The target is the 30S ribosomal protein S30 from an Opitutae bacterium.

Target sequence: MKNNLILSGLHFDLKDGHKNLVSEKMEKIFKHEEKIIRARIELEHDPKSSSHKDEFIAKGHLELKGSTITISTASDNINKSVDDLVEKLDRGLRRRSRLRRVKRKQSSLQDLPYAA

Starting binder sequence: GFSDEEIIEILMDNYLKVRKEFRDLFSEYNKENGIDEDDAYTEEDYEEIYRRGKRKYGKKFIKFLEKLLKEDKKKKRTEIEIDLN

A model of the two together, with the target as the first chain:
């Protein structure tokens, strides 16, 4: 299956190095979850951070059938923010799978056993 | 005003700023749902956090999110799609 990865920048100059980094890190995500329709990663530079701890932001959106997983991370280094982002996205995929199984069971239990 | 849909979207897009200002909403939600620190959230998670924030903080929460939405609309985004072969 073809992997759909979109990388964008907000106040951040995207270069080949950033494309390679994000592609490499996201490869693990796509291998782990084949049902991802599209992954959108946005790299942002926020110069208003007074502490520089939140200066570089990585935002991730994983589109799956019927739902989306979303998180943002920030640090003083864009590479670290991307690493953190990928880790959290992977954990979020596992949590989403658990929650969808629970929701399906609750919906089934709420079904009326009689014709309405 | 802004629609609930728009406000929820800005909550998602500005998660870090909202979490910093309203830390208890996220920490309480995480504990109740077995979420390890800052795991990625589903759309349903953000919808529930929004409802809880409205209930607990009322207009303070809504005005904060509306401020972020107005600031976000002023931002100029330079989008570059990278075709990964």
């Amino acid at each position: 299956m073809k992997n759909n990865l979109i990388l964008s920048g907000l106040h951040f100059d995207l270069k080949d190095g950033h494309k390679n980094l994000v592609s490499e890190k996201m490869e693990k995500i796509f291998k782990h979850e084949e049902k991802i329709i599209r992954a959108r990663i946005e790299l942002e530079h926020d110069p208003k951070s007074s502490s520089h701890k939140d200066e570089f932001i990585a935002k991730g959106h994983l589109e799956l059938k019927g739902s989306t997983i979303t998180i943002s991370t920030a640090s003083d280094n864009i590479n670290k923010s991307v690493d953190d982002l990928v880790e959290k996205l992977d954990r979020g995929l596992r949590r989403r799978s658990r929650l969808r199984r629970v929701k399906r069971k609750q919906s089934s239990l709420q079904d009326l056993p009689y014709a309405a | 005003g802004f629609s609930d849909e728009e406000i929820i979207e800005i909550l998602m897009d500005n998660y870090l700023k909202v979490r910093k200002e309203f830390r208890d909403l996220f920490s309480e939600y995480n504990k109740e749902n077995g979420i390890d620190e800052d795991d990625a959230y589903t759309e349903e998670d953000y919808e529930e956090i929004y409802r809880r924030g409205k209930r607990k903080y009322g207009k303070k929460f809504i005005k904060f999110l509306e401020k972020l939405l107005k600031e976000d609309k002023k931002k100029k985004r330079t989008e570059i799609e990278i075709d990964l072969n």

All complexes described here are computer models, and the binding outcomes are predicted from them rather than measured.

## Variant 1: Y41W and L84M

Relative to the starting binder, the first parent sequence, Y41W and L84M make the predicted interaction weaker. The binder's loop residue 41 keeps its backbone hydrogen bond to target Thr70 and its packing against Ile71. Near the binder's C terminus, Leu84 rests on target Leu5, while Met84 also reaches Asn3, Ser23, Glu27 and Phe30. This broader contact does not explain the loss, and neither replacement is kept.

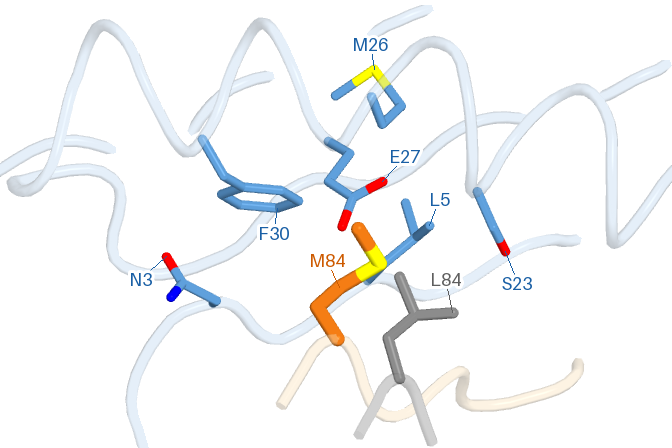
L84M, with the old binder overlaid on the new pose, shows the old side chain in gray, the new one in orange and target residues including Leu5, Ser23 and Phe30 in blue. Throughout, dashed lines are the polar contacts of just the one model drawn; the text goes by what most predictions agree on, which may be fewer bonds.

## Variant 2: Y46F

The binder with Y46F should bind more avidly than the parent sequence. In its third helix, Tyr46 lies against target Thr70 and hydrogen-bonds to that residue's backbone. Phenylalanine keeps the packing without the hydroxyl, suggesting that the ring is the useful part. Elsewhere, binder Tyr15 gains a hydrogen bond to the backbone of target Ser72, and binder Lys17 a salt bridge to target Glu44, though some packing is lost. Y46F is carried forward.

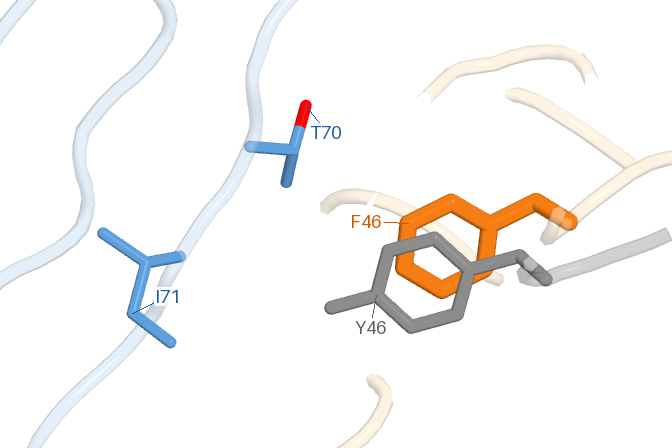
Y46F is shown beside target Thr70 and Ile71.

## Variant 3: K76N and L84N

Introduced into the parent sequence, K76N and L84N are predicted to loosen binding. Binder position 76 only grazes the target with either side chain. Binder Leu84, however, sits against target Leu5, Ser23 and Phe30, and asparagine gives up that packing. A polar amide on a largely hydrophobic patch is the likely cost, although the two replacements are not tested separately. Both are dropped.

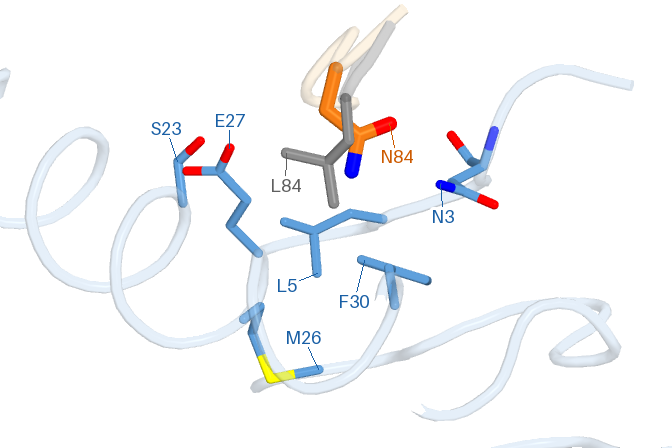
L84N is shown with target residues including Leu5, Ser23, Met26 and Phe30.

## Variant 4: L16A, D39S and L84V

The variant combining L16A, D39S and L84V is predicted to bind far less strongly than the parent sequence. In the binder's first helix, Leu16 covers target Ser72 and Thr73, whereas alanine makes no lasting contact. Serine at binder position 39 forfeits a salt bridge to target Arg91. Binder Val84 still meets target Leu5 and Phe30, so the other two losses seem the likelier causes. The parent sequence stays.

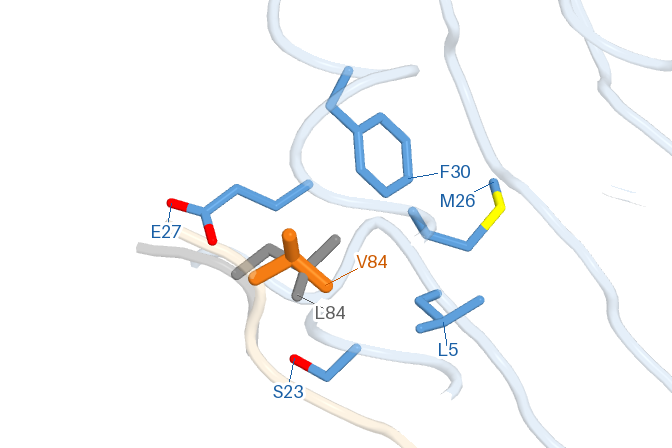
L84V is shown with target residues including Leu5, Glu27 and Phe30.

## Variant 5: I35M, I80L and D83K

I35M, I80L and D83K together probably make a worse binder, by prediction. Binder Met35 leans on target Arg95 as isoleucine does. In the binder's strand, Leu80 retains the backbone bond to target Leu7 and contact with Lys19, but loses Leu14. Binder Lys83 merely brushes target Asn3, where aspartate has no stable partner. Losing a beta-branched side chain at 80, a shape that suits strands, may contribute. None is retained.

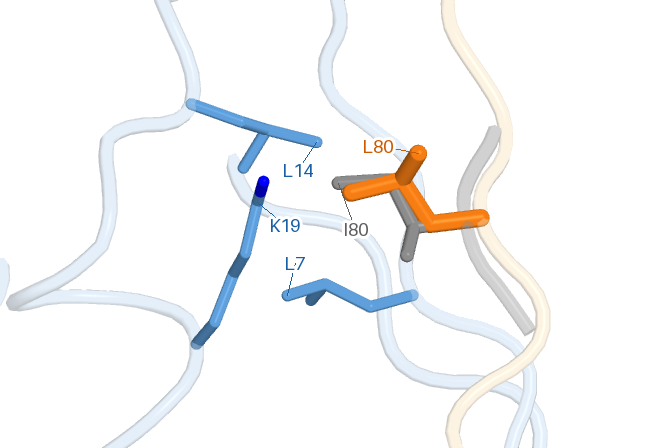
I80L is shown with target Leu7, Leu14 and Lys19.

## Variant 6: Y15L, I35L and D36T

Relative to the parent sequence, Y15L, I35L and D36T leave the predicted interaction about as strong. Binder Leu15 still contacts target Ile71 and Ser72, without tyrosine's hydrogen bond, and binder Leu35 stays against target Arg95. Threonine at binder position 36 loses the salt bridge to target Arg91. Both polar contacts appear dispensable in this combination, but the parent sequence is unchanged.

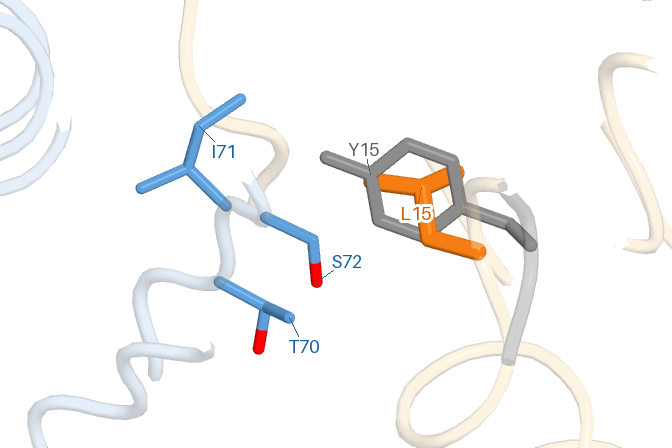
Y15L is shown with target Thr70, Ile71 and Ser72.

## Variant 7: M12K and I35L

The binder with M12K and I35L is expected to bind far more avidly than the parent sequence. Direct contacts explain little: binder residue 12 only skims target His61 and Thr70 before and after, and residue 35 loses its packing on target Arg95. That arginine now forms a salt bridge with binder Asp39, while binder Lys17 and Arg77 no longer sit close to the like charge of target Lys59. Better electrostatics may be responsible, though neither replacement can be credited alone. Both are carried forward.

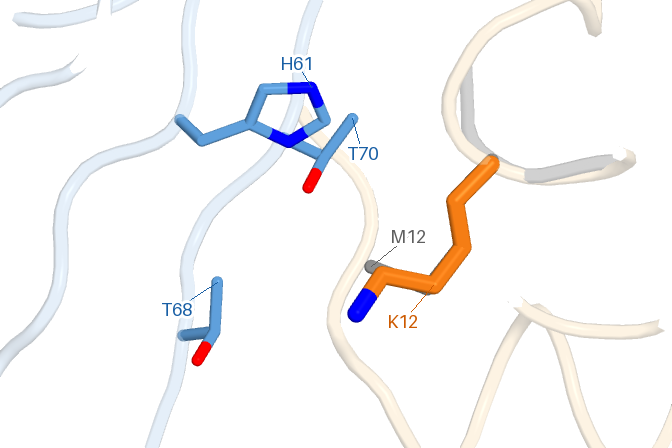
M12K is shown with target His61, Thr68 and Thr70.

## Variant 8: Y15W, E81L and D83Y

Built into the parent sequence, Y15W, E81L and D83Y greatly loosen predicted binding. Binder Trp15 still hydrogen-bonds to target Ser72, but lacks tyrosine's bond to its backbone and the packing on Ile71. Two lightly engaged binder acids give way to Leu81, against target Asn3 and Ile6, and Tyr83, against target Met1 through Asn3. The indole may fit poorly, or the negative charges may be missed. The variant is set aside.

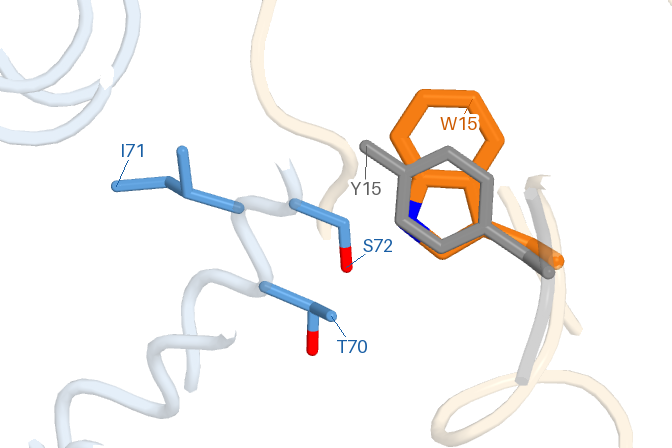
Y15W is shown with target Thr70, Ile71 and Ser72.

## Variant 9: K12E, D38Y and Y41F

With K12E, D38Y and Y41F, the variant is computed to bind far less strongly than the parent sequence. Binder Asp38 pairs with target Lys88 and Arg91; tyrosine still lies against Lys88 but cannot form those salt bridges. Binder Phe41 preserves the backbone bond to target Thr70. Binder Glu12 remains peripheral, although neighboring Asp13 loses its hydrogen bond to target His61, and binder Asp39 parts from target Arg95. Poorer charge pairing is a plausible cause, and nothing is kept.

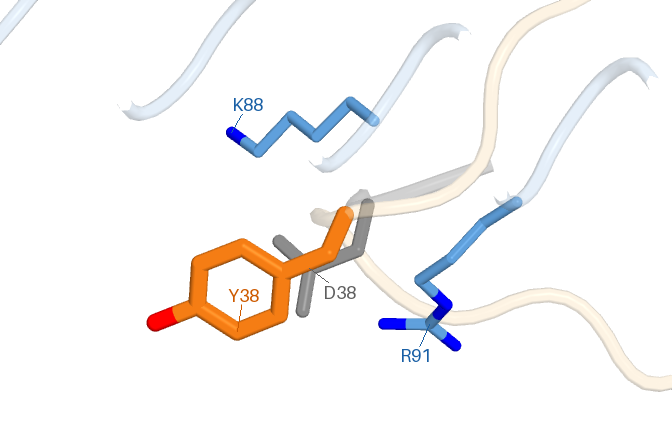
D38Y is shown with target Lys88 and Arg91.

## Variant 10: D45E

The prediction for D45E is a far worse binder. Asp45, in the binder's third helix, has no persistent target contact. The longer glutamate reaches target Arg95, while binder Asp39 loses its salt bridge to the same arginine. The new pair may displace a more useful one and disturb the loop, so even a conservative replacement can be costly. Asp45 stays.

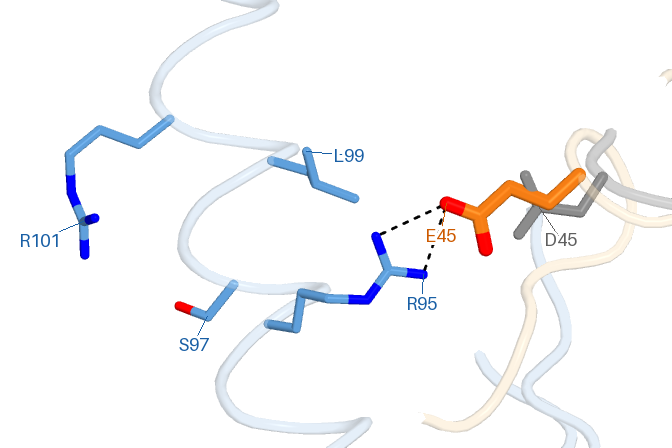
D45E is shown with target Arg95, Ser97, Leu99 and Arg101.

## Variant 11: T42L

Compared with the parent sequence, T42L makes the modeled interaction weaker. Thr42 in the binder's loop only grazes target Thr68, whereas leucine presses against Ile69, Arg95 and Arg96. Again binder Asp39 loses its bridge to target Arg95, suggesting that the extra bulk rearranges a charged region at a cost the packing cannot repay. Thr42 is retained.

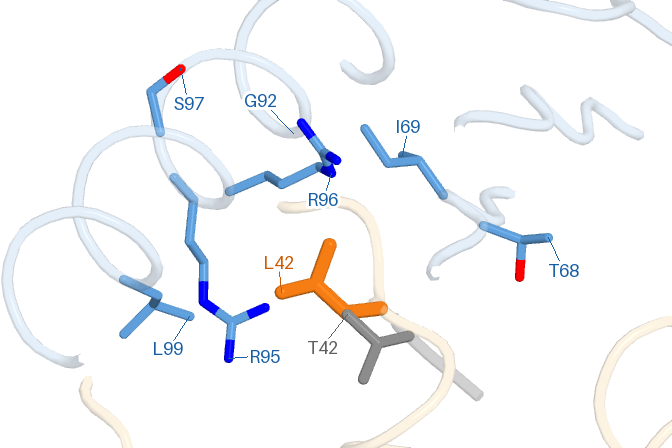
T42L is shown with target residues including Thr68, Ile69, Arg95 and Arg96.

## Variant 12: L16Y, Y41F and E79V

The binder with L16Y, Y41F and E79V is expected to bind much less avidly than the parent sequence. Binder Tyr16 abandons leucine's site on target Ser72 and Thr73 for Asp54 and Ile57, hydrogen-bonding to the aspartate. Binder Phe41 keeps its backbone bond, while Val79 has lighter contact than glutamate with target Ile6 and Ser8. As in variant 4, vacating the Leu16 site accompanies a large loss, though its effect is not isolated. All three are dropped.

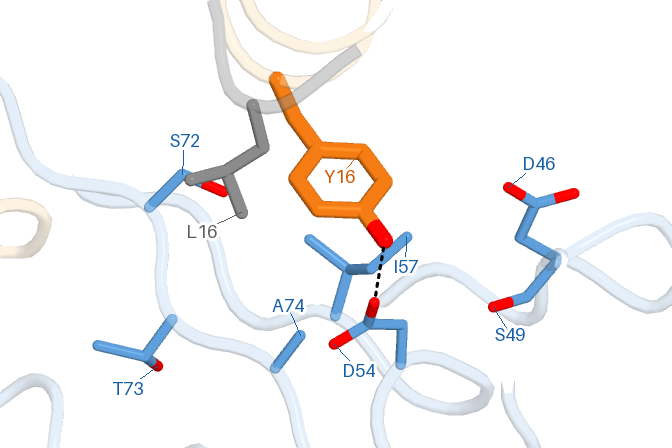
L16Y is shown with target residues including Asp54, Ile57, Ser72 and Thr73.

## Variant 13: K12A, R77Y and E79D

Engineered into the parent sequence, K12A, R77Y and E79D sharply loosen predicted binding. Binder Tyr77 stays against target Leu10 but loses arginine's packing and salt bridge with Glu42. Binder Asp79 trades packing on target Ile6 and Ser8 for a hydrogen bond to Ser8, and binder Ala12 settles against target Thr70. Target Arg95 also switches from binder Asp39 to Asp45. Either broken charge pair could matter, and the parent sequence stands.

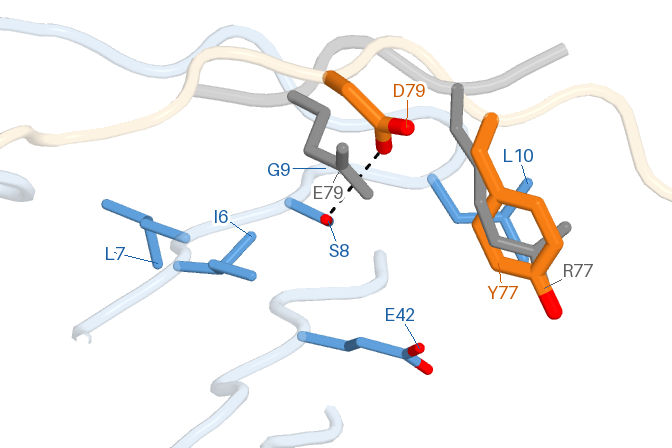
R77Y and E79D are shown with target Ile6 through Leu10 and Glu42.

## Variant 14: A40Q, Y41H and D45V

The variant carrying A40Q, Y41H and D45V is predicted to bind about as strongly as the parent sequence. Binder Gln40 turns alanine's light contact into packing against target Ile69, Ile71 and Gly92. Binder His41 maintains the backbone bond to target Thr70, and Val45, like aspartate, stays disengaged. These positions seem to allow some variety, but the replacements are not adopted.

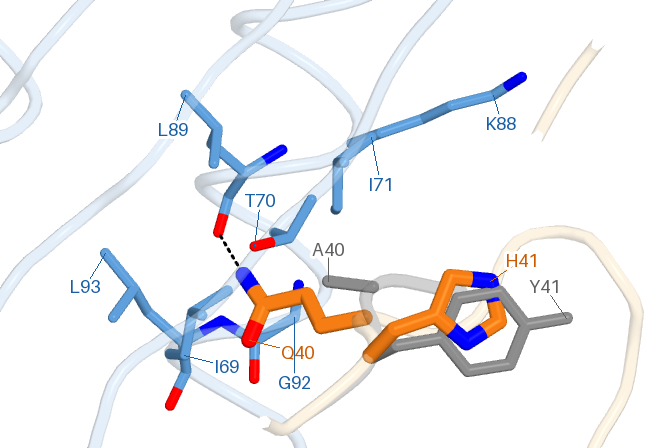
A40Q and Y41H are shown with target residues including Ile69, Thr70, Ile71 and Gly92.

## Variant 15: K75N, E79V and I80V

K75N, E79V and I80V probably make a better binder, according to the prediction. Binder Asn75 keeps lysine's contact with target Leu10 and adds a hydrogen bond to His11. Both valines pack less than their predecessors, yet binder Val80 retains its backbone bond to target Leu7. Further along, binder Glu81 gains a hydrogen bond to target Asn3, and binder Ile82 a backbone bond to target Asn4. Valine's preference for strands may improve the pairing between chains. All three are carried forward, including E79V, previously dropped with variant 12.

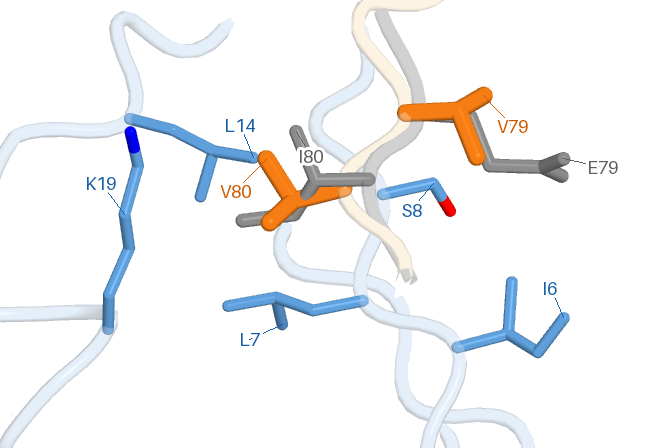
I80V and E79V are shown with target Ile6, Leu7, Ser8, Leu14 and Lys19.

## Variant 16: A40E and I82M

Relative to the parent sequence, A40E and I82M make the predicted interaction neither clearly stronger nor weaker. Unlike alanine, binder Glu40 packs against target Ile69 and Gly92 and bridges to Arg95. Binder Met82 preserves the backbone bonds to target Asn4 and Leu5 and adds contact with Leu7. Binder Asp36 loses its bridge to target Arg91, perhaps offsetting these gains. Neither replacement is kept.

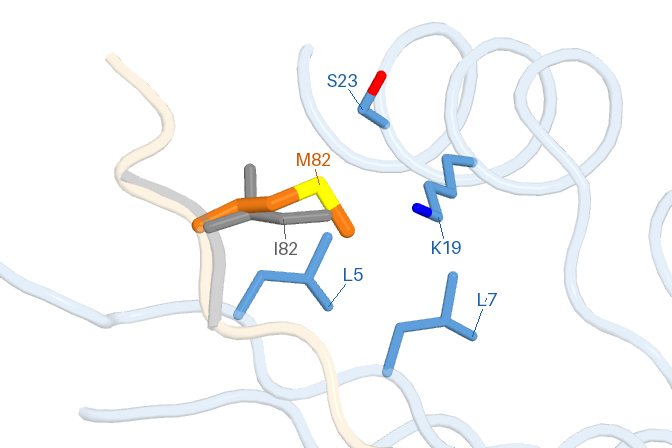
I82M is shown with target Leu5, Leu7, Lys19 and Ser23.

## What the predictions favor

The best design is variant 15, which carries M12K, I35L, Y46F, K75N, E79V and I80V and is predicted to bind far better than the starting binder, with a confidently modeled interface.

Final binder sequence: GFSDEEIIEILKDNYLKVRKEFRDLFSEYNKENGLDEDDAYTEEDFEEIYRRGKRKYGKKFIKFLEKLLKEDKKNKRTVVEIDLN

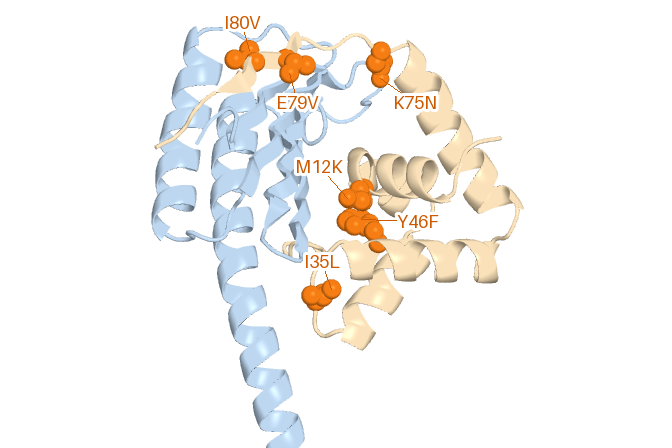
The whole final complex shows the target in pale blue and the binder in pale orange, with side chains that differ from the start as orange spheres.

Along the target's N-terminal strand, the predictions favor backbone pairing through binder Thr78, Val80 and Ile82, all beta-branched, although methionine appears tolerated at 82. On one side, binder Asn75 hydrogen-bonds to target His11 and binder Arg77 pairs with target Glu42. On the other, binder Leu84 covers the hydrophobic patch of target Leu5, Met26 and Phe30. Every variant replacing that leucine fares worse, though always alongside other changes.

Along target Thr70 to Thr73, the models favor hydrophobic binder side chains: phenylalanine at 46, leucine at 16, and tyrosine or perhaps leucine at 15. Binder position 41 holds its backbone bond with every side chain tried. Binder Lys12 and Leu35 are favored as a pair, for reasons the direct contacts leave unclear.

Opposite target Lys88, Arg91 and Arg95, the predictions favor an acidic binder loop, especially Asp38 and Asp39, which pair with Lys88 and Arg91 in the final model. They argue against D45E and T42L, both of which reach Arg95 and alter its pairing. Less directly, they discourage removing the charges at binder positions 38, 39 and 77, resizing Leu16 or placing tryptophan at 15. Extra contact alone is a poor guide to predicted binding on this target, especially when it displaces an existing interaction.